User: The target is a ribosomal protein eL8/eL30/eS12/Gadd45 domain-containing protein from Pinctada imbricata, possibly just one domain of it: MTLTDCENMEFKSSAESRSSFNVGEALLQTVELAMVDSRLVCGTFQSADMLSTCPESITLCILPDYKEDSDVSILIQHKLIEAYCWENDIPVIKVNGVAGLQKVVSLKNDQNNNANTDLSCLLIQDKEEMAECERMLSKYYWGLVHDNVDPHPVIQLPV

The starting binder is a 90-residue minibinder: NLLKSFDELIELLSILRKKGGASKLAKIGKLFIKRHKEAKKKIEEGEDEEEVVKIYFNKFIDDLEEIKKEGELPSELIDELIELFKKLIQ

Predicted structure:
Amino acid sequence: MTLTDCENMEFKSSAESRSSFNVGEALLQTVELAMVDSRLVCGTFQSADMLSTCPESITLCILPDYKEDSDVSILIQHKLIEAYCWENDIPVIKVNGVAGLQKVVSLKNDQNNNANTDLSCLLIQDKEEMAECERMLSKYYWGLVHDNVDPHPVIQLPV
Amino acid sequence: NLLKSFDELIELLSILRKKGGASKLAKIGKLFIKRHKEAKKKIEEGEDEEEVVKIYFNKFIDDLEEIKKEGELPSELIDELIELFKKLIQ
């Protein structure tokens, strides 16, 4: 793939890719880029620590959509993370599960990836010049806010 | 185990509280820490651990109801927290 296509797009035909924007793919690409850039924070408590010390550095929070029959303590913890993100104007995107995220983290293997990677909560830290997938996620999220969509959809991640 | 959940939530809320901030979440954290401290004292005095923790979670739910009335946080957020705490102590 040439990074400089004639339509300023990628993946498939530029027009088709733009007209068929896939938020799940953009989210996985964003996580992958953040991991390569060392801008990915993994884990609920690790995320809480970053939110408490440097919330202005966070551009996105990603939370798995835990089912109603999940451990209630985890649900409370995540609701508190959501509240803190809301207070700091940090977008929160919920995803249907961790399988897609685990696949991306495992394939890059830059930290001896294993079952110990805590994917219960992910934060994406800011970068001066954001990639297109990151900008498209931002436009997606703020479009939902602008249109008063409530609740926000749970994003289906590609497998 | 209800006590383990109680202790883990203290840890999280302590991390999330902004030092010196006007955040309403900081107020929630302070109230939870207060209820936790009161509950631990009762447990040290020999009261039944599970019953004490349930009593103090209910007191904290009452605290959340009061915070909701203040209107500074979204009512839906507070209602969701209350619902989750109620599920936790069932």
């Amino acid at each position: 793939m040439t990074l400089t296509d004639c339509e300023n797009m990628e993946f498939k035909s530029s027009a088709e890719s733009r007209s068929s924007f896939n938020v799940g793919e953009a989210l996985l690409q964003t996580v992958e880029l953040a991991m390569v850039d060392s801008r990915l924070v993994c884990g609920t408590f690790q995320s809480a620590d970053m939110l408490s010390t440097c919330p202005e550095s966070i551009t996105l929070c990603i939370l798995p959509d835990y089912k109603e029959d999940s451990d209630v303590s985890i649900l409370i913890q995540h609701k508190l993370i959501e509240a803190y993100c809301w207070e700091n104007d940090i977008p929160v995107i919920k995803v249907n599960g961790v399988a897609g995220l685990q696949k991306v983290v495992s394939l890059k293997n830059d930290q001896n990836n294993n079952a110990n990677t805590d994917l219960s909560c992910l934060l994406i830290q800011d970068k001066e010049e954001m990639a297109e997938c990151e900008r498209m996620l931002s436009k997606y999220y703020w479009g939902l806010v602008h249109d008063n969509v409530d609740p926000h959809p749970v994003i289906q991640l590609p497998v | 185990n209800l006590l383990k959940s109680f202790d883990e939530l203290i840890e999280l809320l302590s991390i999330l509280r902004k030092k010196g901030g006007a955040s309403k979440l900081a107020k929630i954290g302070k109230l939870f820490i207060k209820r936790h401290k009161e509950a631990k004292k009762k447990i040290e005095e020999g009261e039944d651990e599970e019953e004490v923790v349930k009593i103090y979670f209910n007191k904290f739910i009452d605290d959340l109801e009061e915070i909701k009335k203040e209107g500074e946080l979204p009512s839906e957020l507070i209602d969701e927290l209350i619902e989750l705490f109620k599920k936790l102590i069932q």

Where does it sit?

Model: On a largely helical surface. Binder helix 1 lies against target F45, A48, I76 and L80, helix 2 meets target Y84 and E87, and helix 4 runs along target V72 to A83. Every structure and change in binding here is computed, not measured. Mutations are always in the binder, and each mutant is compared with the parent sequence, the best design so far.

User: Identify the impact of S5Y with L81Y. S5 grazes target S73, and L81 rests on target K79 and L80.

Model: Predicted binding strength decreases. Y5 leans on S73, while Y81 keeps both contacts and hydrogen-bonds to the K79 backbone. However, binder L77 loses its hold on K79 and A83, so the larger ring may be pushing helix 4 out of place.

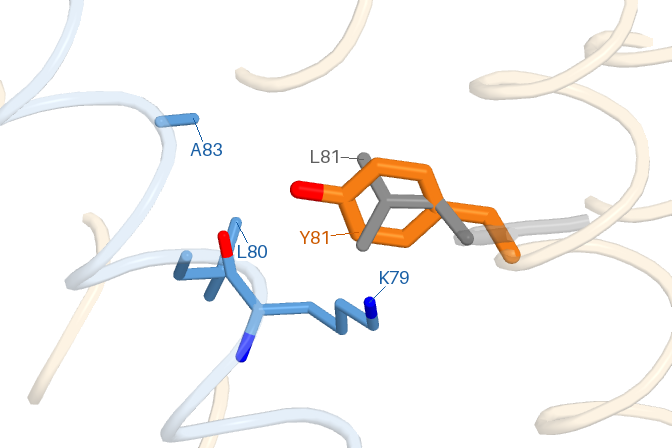
L81Y beside target K79, L80 and A83, with the old side chain gray, the new one orange and target residues blue. Here and below, any dashes link polar atoms that lie close in one sampled model; the discussion ignores those that don't recur across predictions.

User: S23K with L77M: good idea or bad idea? S23 hydrogen-bonds to target E87, and L77 touches target K79 and A83.

Model: Good idea, predicted affinity rises, and this becomes the parent sequence. K23 bonds to E87 through its backbone, and M77 reaches A83 and target W86. Flexible methionine may fit well against the tryptophan, and lysine may suit the acidic neighborhood, but their effects cannot be separated.

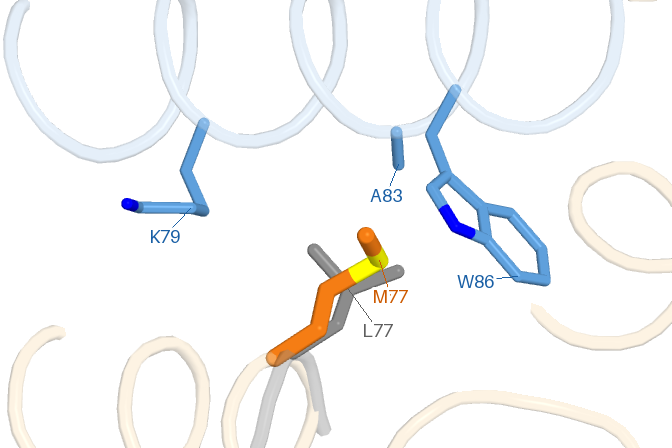
L77M with target K79, A83 and W86.

User: How does L16I with L25F fare? L16 contacts target A48, L80 and Y84, while L25 contacts Y84 and makes a backbone hydrogen bond to E87.

Model: It is predicted to fare worse. I16 retains only Y84, and F25 trades Y84 for target A83 and W86. Isoleucine branches closer to the backbone and may not span leucine's patch, though the phenylalanine could also be responsible.

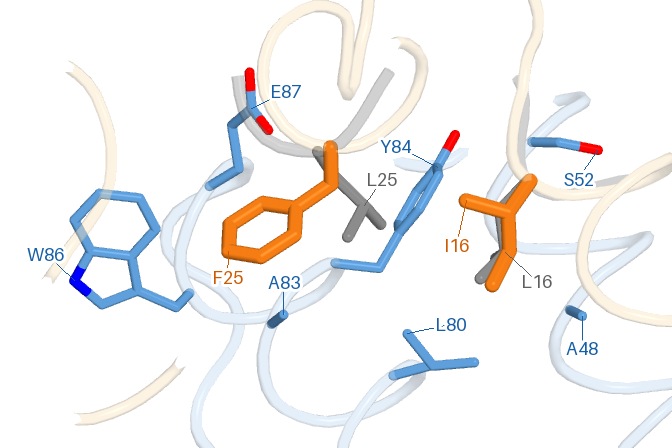
L16I and L25F among target A48, L80, A83, Y84 and W86.

User: What is the impact of E80I with L88V? E80 forms a salt bridge with target K79, and L88 covers target V72 and I76.

Model: Predicted binding strength is essentially unaffected, so the parent stays. I80 still touches K79, without the charge pairing, and V88 reaches only V72. Both lost interactions appear dispensable, though a new contact between binder M77 and K79 may compensate.

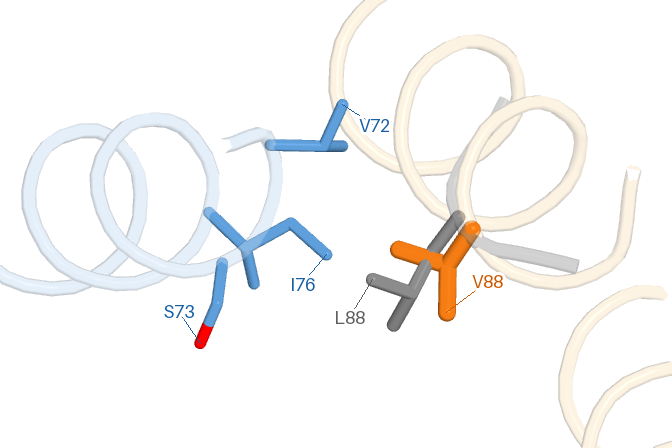
L88V near target V72, S73 and I76.

User: Is S5Q with A22R a good idea? S5 is just within reach of target S73, and A22, in a loop, lies on target Y84.

Model: Bad idea; predicted binding drops. Q5 contacts S73, and R22 leaves Y84 for target E87, while the backbone bond from binder G21 to target N88 disappears. Arginine may unsettle the loop, although both mutants that enlarge position 5 also do worse.

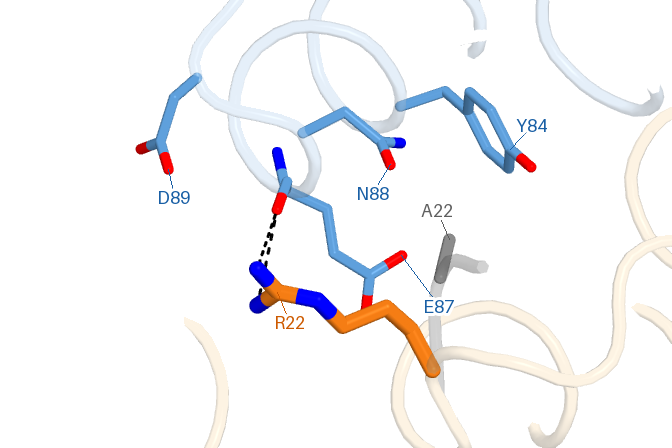
A22R near target Y84, E87 and N88.

User: How does E8D with K23I compare? E8 hydrogen-bonds to target Q77, and the K23 backbone bonds to target E87.

Model: It fares about equally in the prediction. The shorter D8 only brushes target F45 and Q77, so that hydrogen bond seems to matter little. I23 keeps its bond, which needs no particular side chain, hinting that lysine's charge is not essential here.

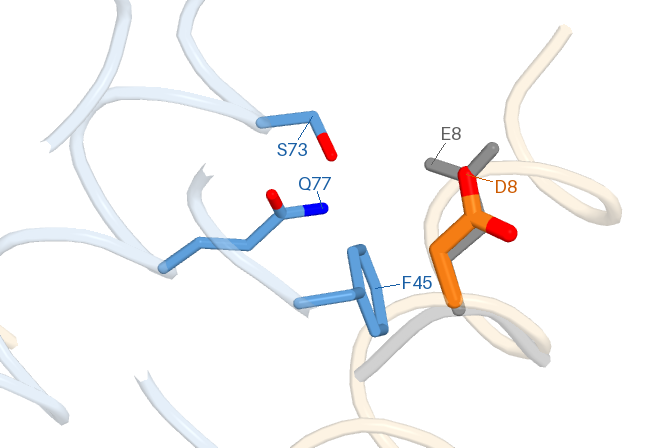
E8D with target F45, S73 and Q77.

User: Identify the impact of L12S with I15R. L12 sits among target F45, Q77 and L80. I15 contacts target A48 and D49, with a backbone bond to S52.

Model: Predicted binding strength decreases sharply. S12 hardly reaches Q77 and L80, and binder L16 loses A48 and L80. R15 gains a salt bridge with D49, but this apparently cannot make up for a hollowed-out hydrophobic center. The arginine may also add to the disruption.

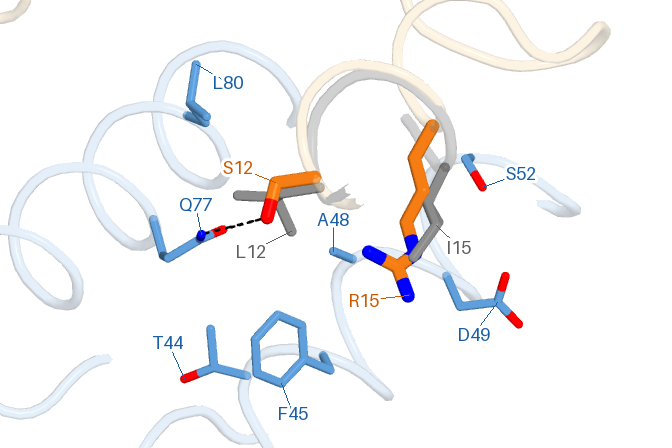
L12S and I15R facing target F45, A48, D49, Q77 and L80.

User: E11R with K19G: good or bad? E11 lies against target F45, and K19 skims target S52 and T53.

Model: Neither, really. Predicted binding holds steady. R11 still touches F45, and G19 stays marginally near S52. Tolerating a charge reversal suggests that position 11 contributes mainly the hydrocarbon stem of its side chain.

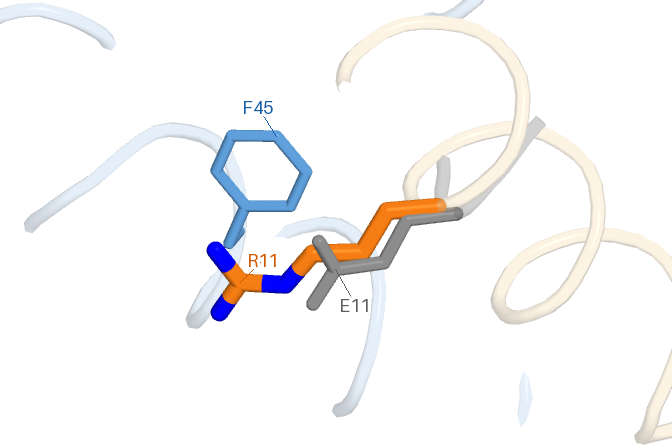
E11R beside target F45.

User: How does L25A with L88R fare? L25 meets target Y84 and E87, and L88 meets target V72 and I76.

Model: It is predicted to fare far worse. No reliable bound arrangement emerges, so there are no new contacts to read. Plausibly, alanine removes packing at one end of the interface while arginine puts a charge on a greasy patch at the other. Either could dominate.

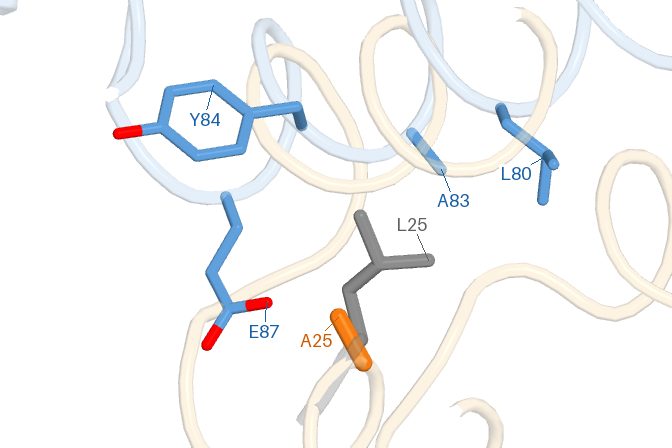
L25A laid onto the parent's pose, with target L80, A83, Y84 and E87.

User: What is the impact of L12Q with L13F? L12 touches target F45, Q77 and L80, and L13 touches only L80.

Model: Predicted binding strength decreases. Q12 hydrogen-bonds to the backbone of target T44 but loses L80, while F13 adds target I76. Binder I15 and L16 each lose an interaction. As with serine, a polar residue at 12 probably suits this hydrophobic patch poorly, though F13 may share the blame.

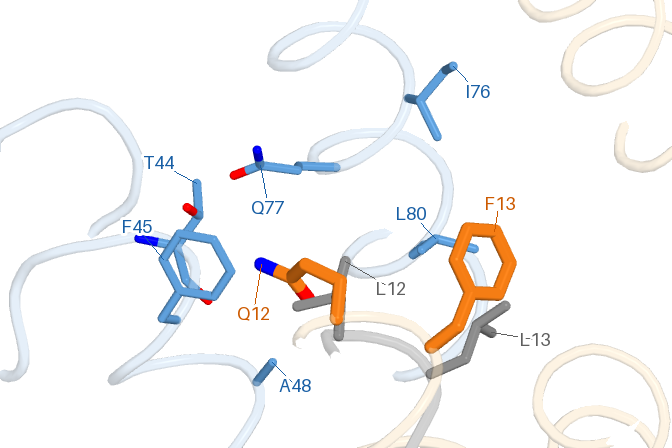
L12Q and L13F with target T44, F45, I76, Q77 and L80.

User: Is E72D with F85Y good or bad? E72 only grazes target W86, and F85 rests on target I76.

Model: Neither; modelled binding holds steady. D72 remains at the fringe of W86, and Y85 stays on I76. Both changes are conservative, and there seems to be room for the added hydroxyl.

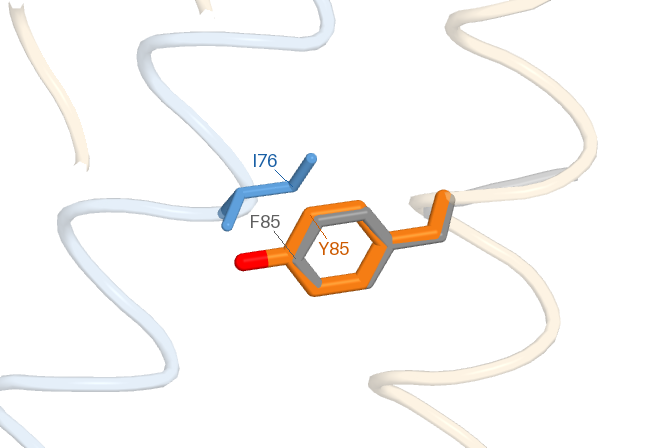
F85Y against target I76.

User: How does A22S with L25I compare? Both old residues contact target Y84, and the L25 backbone bonds to target E87.

Model: It is predicted to fare about equally, so neither mutation is kept here. Both new residues retain Y84. I25 loses the backbone bond, while S22 hydrogen-bonds to E87 and binder K24 forms a salt bridge with it. These changes may roughly cancel.

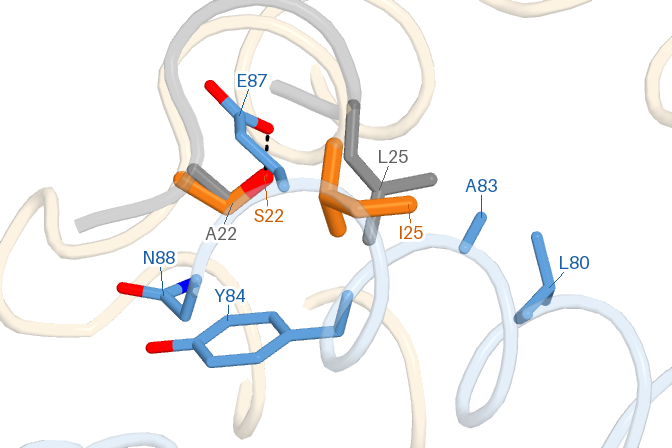
A22S and L25I around target Y84 and E87.

User: Identify the impact of L12F with P74M. L12 lies on target F45, Q77 and L80, and P74, in a loop, lies on target W86.

Model: Predicted binding strength decreases. F12 adds target T44, A48 and I81, and M74 adds target A83 and E87. Yet the backbone bonds from binder G21 to N88 and from K23 to E87 are lost. The extra bulk may shift the binder, or removing proline may loosen its loop.

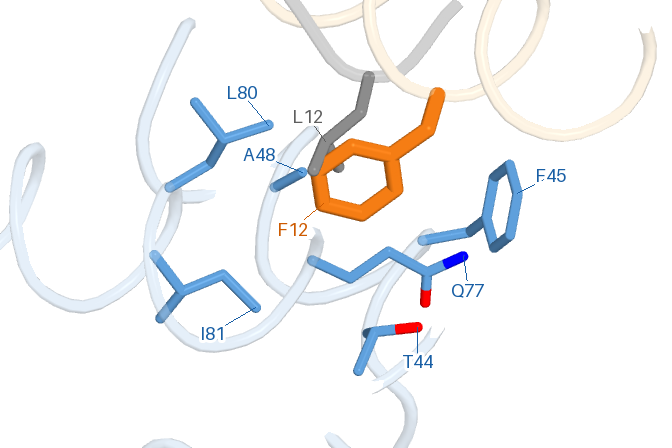
L12F among target T44, F45, A48, Q77, L80 and I81.

User: G21R with A22S: good idea or bad idea? The G21 backbone bonds to target N88, and A22 touches target Y84.

Model: Good idea, predicted affinity rises, and this is the new parent sequence. R21 keeps the N88 bond, lies along target P55, hydrogen-bonds to the T53 backbone and forms a salt bridge with E56. S22 holds Y84 and bonds to E87. Arginine's reach onto fresh surface is the likelier cause, since A22S brought no gain alongside L25I, but neither is tested alone.

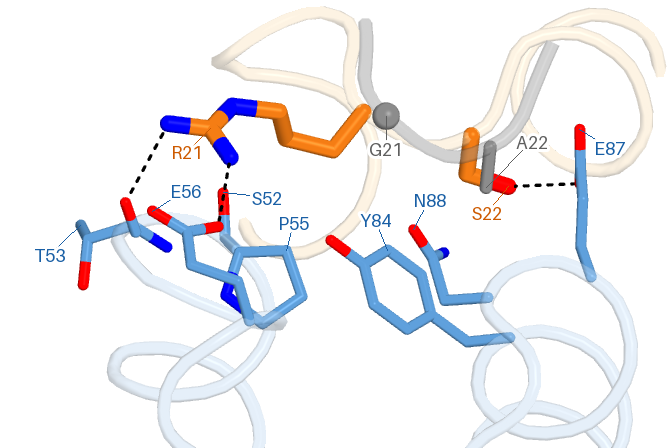
G21R and A22S with target T53, P55, E56, Y84, E87 and N88.

User: How does L13Y with E80V fare? L13 contacts target L80, and E80 pairs with target K79.

Model: It fares about equally in the prediction, and the parent stays. Y13 has no consistent target contact, and V80 touches K79 without a salt bridge, which again looks optional. Binder L9 regains target I76 and Q77, perhaps offsetting the losses.

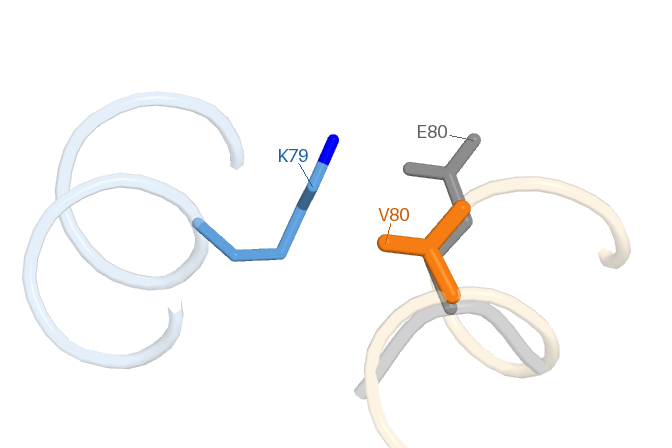
E80V beside target K79.

User: Which design is best overall?

Model: The one carrying G21R, A22S, S23K and L77M. It is predicted to bind far better than the start, with a confidently modelled interface: NLLKSFDELIELLSILRKKGRSKKLAKIGKLFIKRHKEAKKKIEEGEDEEEVVKIYFNKFIDDLEEIKKEGELPSEMIDELIELFKKLIQ

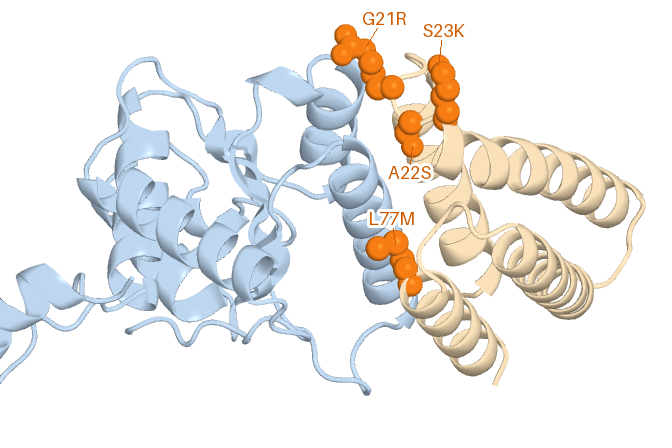
The final complex, with the target pale blue, the binder pale orange and side chains that differ from the start as orange spheres.

User: What does this target want from a binder?

Model: The predictions favor a closely fitted hydrophobic center with polar contacts at its rim, though paired mutations leave individual roles uncertain. Binder L12, I15 and L16 cover target F45, A48, L80 and Y84, and every mutant altering them does worse. Position 25 favors leucine or isoleucine against Y84. On helix 4, the predictions favor methionine at 77 by target A83 and W86, leucine at 81, an aromatic ring at 85 on I76, and leucine or valine at 88 by V72. In the loop, they favor arginine at 21 reaching target E56 and a small residue at 22, with backbone bonds to E87 and N88 intact.

Binder positions 8, 11, 19, 23 and 80 appear tolerant. The predictions argue against polar or aromatic residues at 12, larger side chains at 5, 22 or 81, and alanine at 25 together with arginine at 88. Extra contacts alone are no sign of better predicted binding when they displace existing ones.